Biochemist: How does a small helical protein grip a surface made mostly of leucine, valine and methionine, with only a few polar groups to set its register? That is the problem at this site on a sensor histidine kinase from Brevundimonas sp.

The target sequence is: MNWVSDLVSAMTLMAERGTRSGAPDFATYMSETLGFWARLCESRGLKLSVNGDVPPLPITLHLPLAIVLHEIMGEVVRNYEPGAVGQAAAVAFAASATDISMVVSATTPAGNDAVHAESMALVEGLVSLLGGQAVCSEPGRGGLTVKVHLPLAARQLQ

The starting minibinder is: SIDELIEKFENFISETEKDLEEVEKEGKNLDDKYDLVENEIDRTFDERLIKYFEETLEILKEEKAQ

In silico complex, binder last:
């Protein structure tokens, strides 16, 4: 795996969006971001699938959601057990007129250490700042699942 | 080259730090509840992005030292 090259590419994509320069729509941005994660996963023998249509989002949510995704995918890759049979991960998008959801699931065991707890607490906090809710699977049981739910009203607070 | 990538990420950090300074300055003049929350979002995500760039920079420096 040339994970350093893939990491550099993913961070460069984040940096370019972070300057808020005129960039493509959210579906294109997220497709590129998930492409990098798919390559990182594949290099470790973990198959990443993406399900559902990526919904359009206001540009102000592009980078924040990419950061949330980065935290979750980092945990998926960190907890991957090389050589285990049937390892897979999925990112699923669903949208309605008022809300979006992004569900990340992986067959790799959810972490049961302080690093995992800090990452999931961060995800929950970041999503909460965006006006949404994240629900993470219990540590140390089965696979990792993180469900992210966001209202489409950018300034709505709960 | 790895040196070019190191310089590139140093520049990403500097640019994001400039953005963060502007976000902090704007926040001092805000009094509307929604504007204050939006400003907090901008600040929090800028700080997290700087952290990611710094972590990437550390990895690049470790690769160079090998």
């Amino acid at each position: 795996m040339n994970w350093v090259s893939d990491l550099v590419s993913a961070m460069t994509l984040m940096a370019e969006r972070g300057t808020r320069s005129g960039a493509p729509d959210f579906a294109t941005y997220m497709s590129e971001t998930l492409g990098f994660w798919a390559r990182l996963c594949e290099s470790r023998g973990l198959k990443l699938s993406v399900n559902g249509d990526v919904p359009p989002l206001p540009i102000t949510l592009h980078l924040p959601l990419a950061i949330v995704l980065h935290e979750i995918m980092g945990e998926v890759v960190r907890n991957y057990e090389p050589g285990a049979v049937g390892q897979a991960a999925a990112v699923a998008f669903a949208a309605s007129a008022t809300d979006i959801s992004m569900v990340v699931s992986a067959t790799t065991p959810a972490g049961n250490d302080a690093v995992h707890a800090e990452s999931m607490a961060l995800v929950e906090g970041l999503v909460s700042l965006l006006g949404g809710q994240a629900v993470c699977s219990e540590p140390g049981r089965g696979g990792l699942t993180v469900k992210v739910h966001l209202p489409l009203a950018a300034r709505q607070l709960q | 080259s790895i040196d070019e990538l190191i310089e590139k990420f140093e520049n990403f950090i500097s640019e994001t730090e400039k953005d963060l300074e502007e976000v902090e300055k704007e926040g001092k003049n805000l009094d509307d509840k929604y504007d204050l929350v939006e400003n907090e979002i901008d600040r929090t995500f800028d700080e997290r992005l700087i952290k990611y760039f710094e972590e990437t920079l550390e990895i690049l420096k470790e690769e160079k030292a090998q």

Structural biologist: Every structure and effect here comes from computer prediction, and none has been confirmed by experiment. The binder has two helices. The first lies against target V8, M11, T12 and A15. The second runs from target L157 and L129, past I67 and E71, to W3 and V4. Each trial makes swaps in the binder and is compared with the best design so far, the incumbent.

Biochemist: If K8N, V37W, I41E and F45W were the only differences from the start, would predicted binding stay the same?

Structural biologist: No, it would decrease, and the variant has no reliable placement. Binder K8 only grazes target T12, but V37 rests on target L157, I41 on target L129 and L130, and F45 on target P64, I67, L126 and L130. A charge among leucines or two bulky indoles could be responsible.

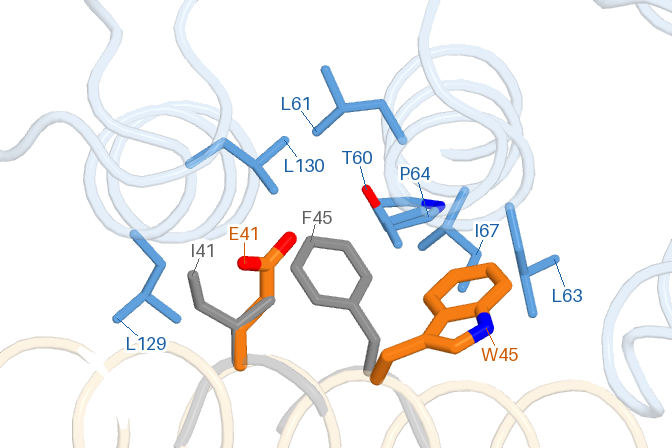
F45W and I41E, overlaid on the earlier pose near target P64, I67, L129 and L130, with old side chains gray, new ones orange and target residues blue. These views use one predicted model apiece and draw its polar contacts as dashes; the description keeps to bonds found in a majority of the models.

Biochemist: Hypothetically, would F12G, Y34H, E40S and I41L make binding worse or better?

Structural biologist: Worse, by prediction, again with an uncertain pose. Binder F12 covers target T12 and A15, and Y34 lies on target R155 and L157. Glycine removes a ring and tends to loosen a helix, but the changes at binder E40 and I41, beside target L129, may also count.

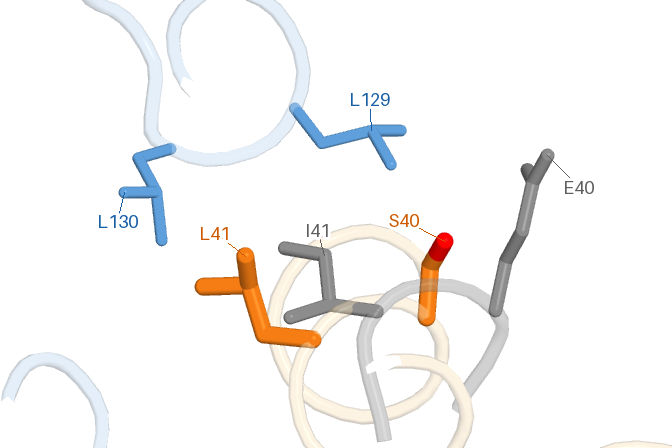
I41L and E40S beside target L129 and L130.

Biochemist: Up, down or flat: predicted binding after E10K?

Structural biologist: Up, so this becomes the incumbent. Neither glutamate nor lysine at this first-helix position keeps a steady hold on the target, so contacts don't explain the gain.

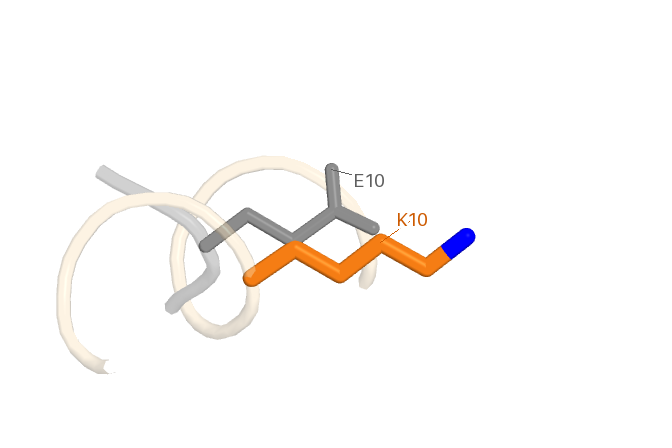
E10K, with no target residue close enough to draw.

Biochemist: With F12L, L49I, Y52F and E63Q as the only changes, would predicted binding hold steady?

Structural biologist: No, it would fall sharply, leaving no dependable pose. In the incumbent, binder L49 sits against target M14, L63 and I67, while Y52 touches target M14, I67 and H70 and hydrogen-bonds to E71. Binder F12 and E63, the latter on target V4, make contacts too, so several losses are possible.

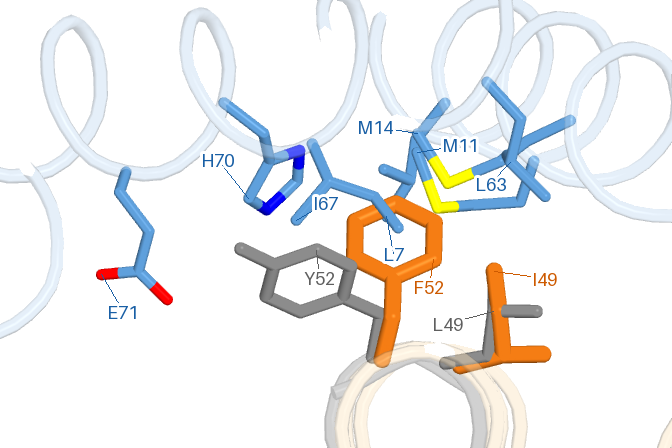
Y52F and L49I, overlaid on the earlier pose near target M14, L63, I67, H70 and E71.

Biochemist: Would E40V, L49I, Y52F and F53N make modelled binding worse or better?

Structural biologist: Much worse, and the binder can't be placed with confidence. Binder E40 leans on target L129, and F53 covers target A15, which a small polar asparagine would probably do poorly. Sharing L49I and Y52F with the previous trial makes those two suspects, without proving anything.

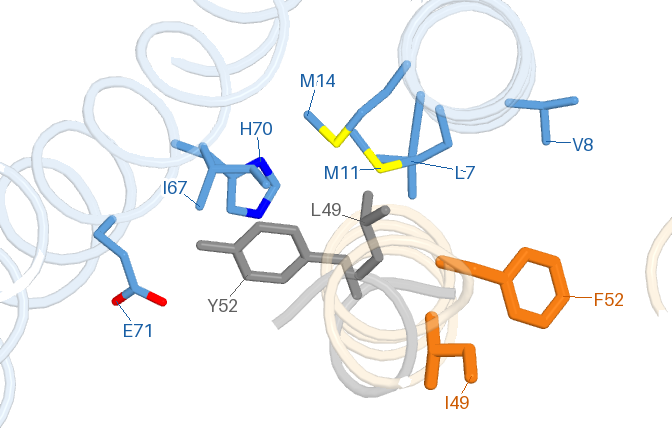
Y52F and L49I, overlaid on the earlier pose near target M11, M14, I67, H70 and E71.

Biochemist: Up, down or flat for R48A alone?

Structural biologist: Far down in the prediction, with no trustworthy pose. Binder R48 lays its long chain against target I67 and L122 and forms a salt bridge with target E71. Alanine can neither reach as far nor pair with the acid, and this incumbent seems to depend on one or both.

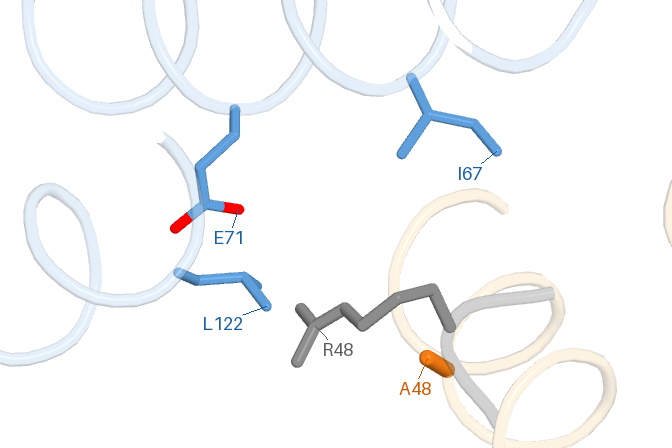
R48A near target I67, E71 and L122.

Biochemist: If T44L were the only difference, would predicted binding be unchanged?

Structural biologist: No, it would decrease, and the pose becomes doubtful. Binder T44 touches target L129. Leucine looks chemically suitable for that neighbor, so perhaps its larger shape fits badly in this particular interface.

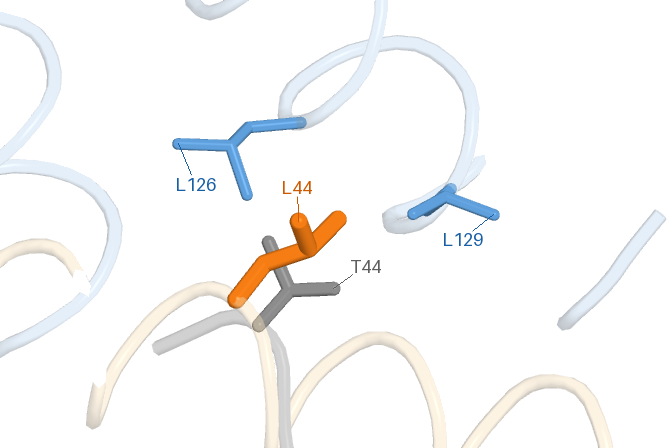
T44L beside target L126 and L129.

Biochemist: Hypothetically, is the binder worse or better with just Y52F?

Structural biologist: Far worse, as modelled, with no settled placement. Phenylalanine keeps the ring that lies against target M14, I67 and H70 but lacks the hydroxyl that bonds to target E71. I infer that this bond helps fix the binder's position on an otherwise greasy surface.

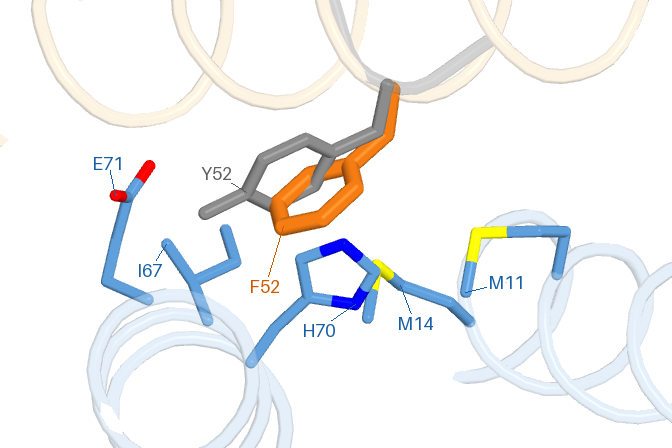
Y52F, overlaid on the earlier pose among target M11, M14, I67, H70 and E71.

Biochemist: And F12L by itself: up, down or flat?

Structural biologist: Predicted binding goes steeply down, and the pose is unreliable. Binder F12 spreads over the small side chains of target T12 and A15. Leucine is also hydrophobic, so the ring's breadth and flatness probably matter, which fits the glycine variant too.

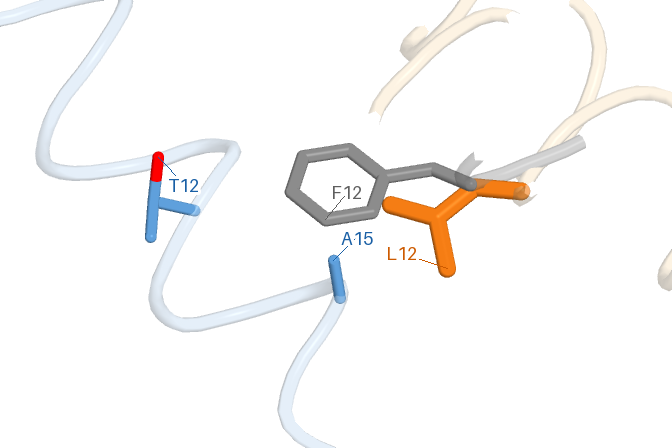
F12L beside target T12 and A15.

Biochemist: Would I59V alone leave predicted binding where it is?

Structural biologist: No, it would decrease. Binder I59 contacts target W3 and V4, whereas valine contacts V4 and L7. Elsewhere, binder Y34 gains target L157, but T44 loses target L129 and F45 loses target L130. Removing one carbon seems to shift how this incumbent sits.

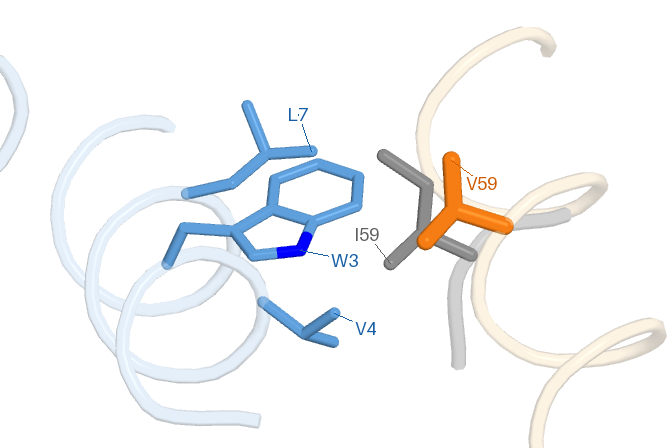
I59V near target W3, V4 and L7.

Biochemist: Would Y34L with R48A be expected to bind worse or better?

Structural biologist: Much worse, without a credible pose. Binder Y34 only brushes target R155 here. R48A removes the salt bridge to target E71 and causes a large drop by itself, so we learn little about Y34L beyond its failure to compensate.

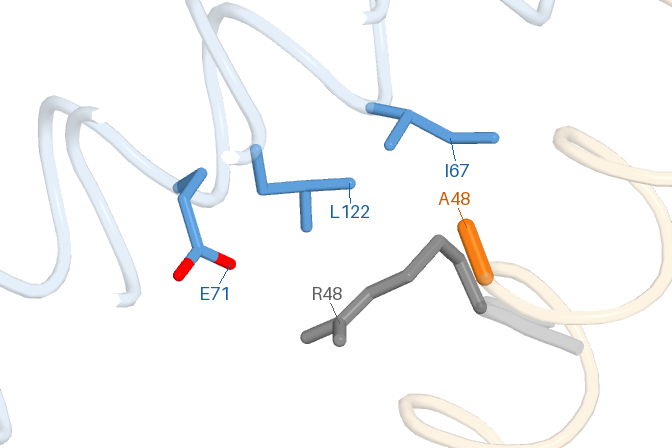
R48A with target I67, E71 and L122.

Biochemist: Up, down or flat after E40Q, I41M, R48W and L49F?

Structural biologist: Well down, by prediction, and the placement is unresolved. Binder E40 and I41 both touch target L129 in the incumbent. The other two swaps put large rings near target I67 and remove the charge facing target E71. Crowding and the lost salt bridge are both plausible, but can't be separated.

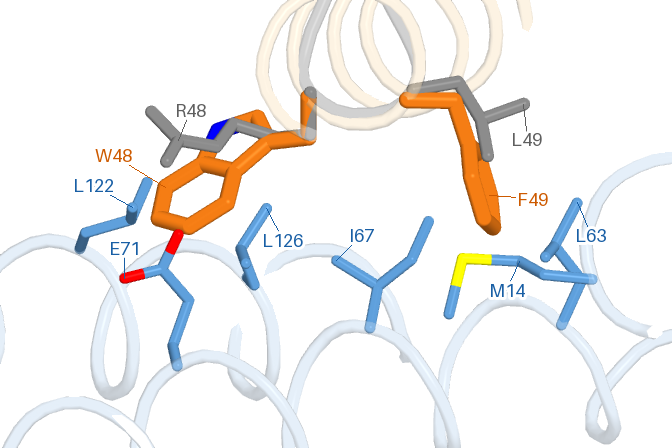
R48W and L49F, overlaid on the earlier pose near target M14, L63, I67, E71 and L122.

Biochemist: If F45I and I59V were the only differences, would predicted binding remain the same?

Structural biologist: No, it would increase greatly, and both swaps enter the incumbent. Binder I45 keeps target P64 and I67, gives up L126 and L130, and adds L63. Binder V59 now touches target W3, V4 and L7 together. Binder Y34 gains target L157 and V37 gains target L129, while T44 loses target L129 and L49 loses target I67.

Since I59V alone does worse, F45I makes the difference between those two variants. A compact, branched side chain probably seats the helix better than a ring does.

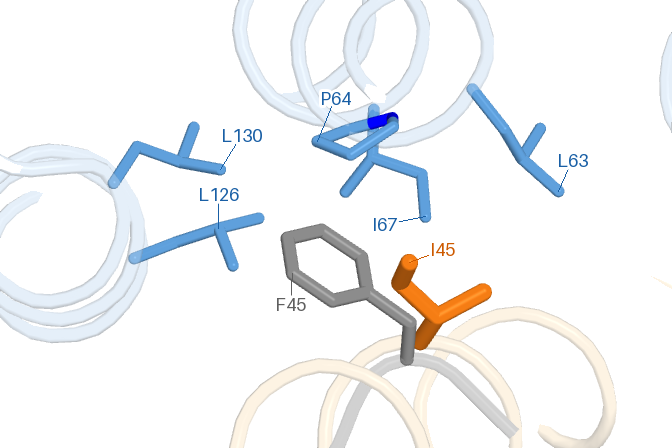
F45I among target L63, P64, I67, L126 and L130.

Biochemist: Hypothetically, would K33G with V59I, restoring that isoleucine, be worse or better?

Structural biologist: Neither, in the model, so the incumbent stays. Glycine loses binder K33's faint touch on target Q158, and I59 keeps target W3 and V4 but loses L7. Binder E38 gains a salt bridge with target R155 as Y34 leaves target L157. With I45 present, either branched residue seems acceptable at 59.

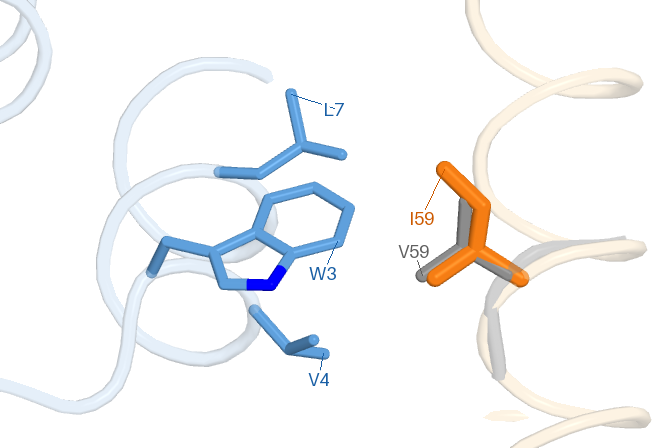
V59I near target W3, V4 and L7.

Biochemist: Up, down or flat: computed binding after L49F?

Structural biologist: Down. The ring keeps leucine's contacts with target M14 and L63 and adds I67. Binder I41 also gains target L130, but F53 loses target M11. Perhaps the extra bulk disturbs neighboring packing, so touching more residues needn't mean fitting better.

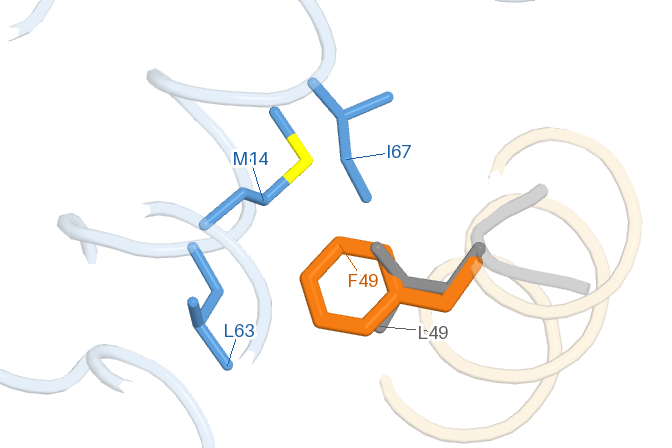
L49F against target M14, L63 and I67.

Biochemist: With E21A, K33G, T44L and R48A together, would predicted binding stay the same?

Structural biologist: Yes, roughly, and none is carried forward. Binder positions 21 and 33 make little or no contact. L44 settles on target L122 and L126, which threonine only skims, while Y34 loses target L157. A48 keeps target I67 but loses L122 and the salt bridge, and binder K51 now pairs with target E71 instead.

That replacement may explain why R48A, so costly earlier, is tolerated here. T44L also does worse on the earlier incumbent, so both effects appear to depend on the surrounding residues.

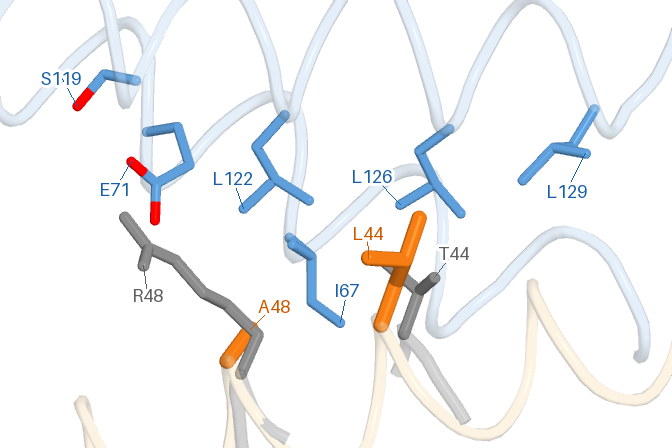
R48A and T44L near target I67, E71, L122, L126 and L129.

Biochemist: Would L5N, V37R, R48A and E63F make the binder worse or better?

Structural biologist: Better, as predicted, and all four join the incumbent. Binder A48 again touches target I67 while K51 takes over the bridge to target E71. Binder R37 keeps valine's contact with target L129, presumably through its carbon chain. N5 and F63 only graze target V8 and V4, respectively, less than their predecessors do. These contacts don't account for the gain, and no single swap can be credited.

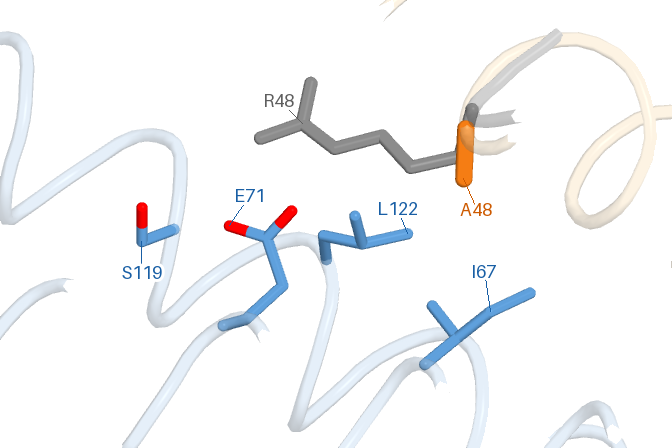
R48A near target I67, E71, S119 and L122.

Biochemist: Up, down or flat with G27K?

Structural biologist: Flat, by prediction, and it isn't kept. This position, late in the binder's first helix, has no lasting target contact as either glycine or lysine.

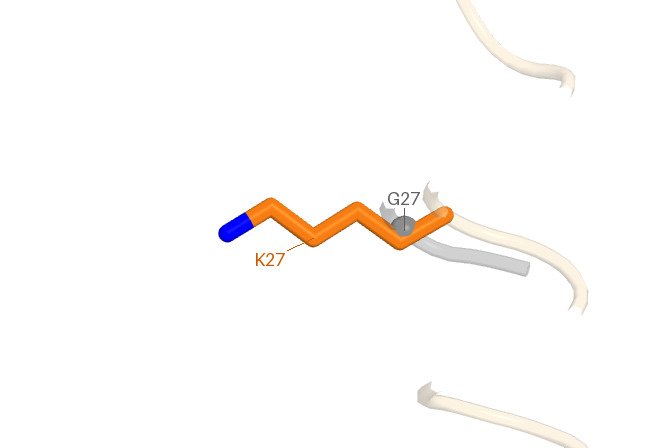
G27K, with no target residue within drawing range.

Biochemist: If E26K and D31T were the only differences, would predicted binding remain the same?

Structural biologist: Yes, about the same, so the incumbent stands. Binder position 26, in the first helix, and 31, in the loop, have no steady target contact before or after, which fits the lack of effect.

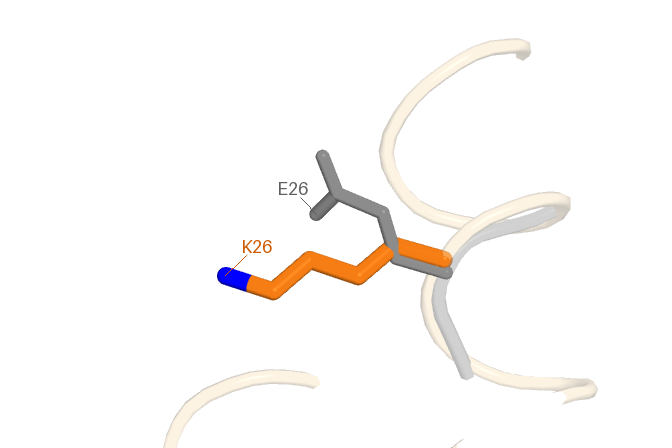
E26K, with no target residue near enough to show.

Biochemist: Which design is best overall, then?

Structural biologist: The one carrying L5N, E10K, V37R, F45I, R48A, I59V and E63F. Its modelled interface is confident, and it is predicted to bind far better than the start.

Its sequence is: SIDENIEKFKNFISETEKDLEEVEKEGKNLDDKYDLRENEIDRTIDEALIKYFEETLEVLKEFKAQ

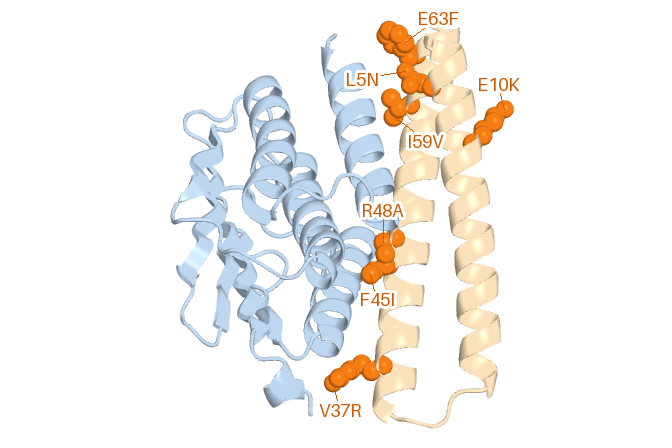
The final complex, with the target pale blue, the binder pale orange and side chains that differ from the start as orange spheres.

Biochemist: What does this target want from a binder?

Structural biologist: The predictions favor hydrophobic side chains of the proper shape, plus polar partners for target E71. On the binder's first helix, they favor an aromatic ring at 12 over target T12 and A15, flanked by F9 on target V8 and M11 and by K8 hydrogen-bonding to target T12.

On the second, they favor isoleucine at 45 against target L63, P64 and I67, leucine at 49 against target M14 and L63, and tyrosine at 52, whose hydroxyl bonds to target E71. That acid also seems to need a positive partner, either binder R48 or K51. A branched residue at binder 59 covers target W3 and V4, while binder 37, 40 and 41 lie on target L129 at the other end.

They argue against shrinking binder F12, removing the hydroxyl from Y52, putting rings at 45 or 49, and dropping R48 unless another cation takes its place.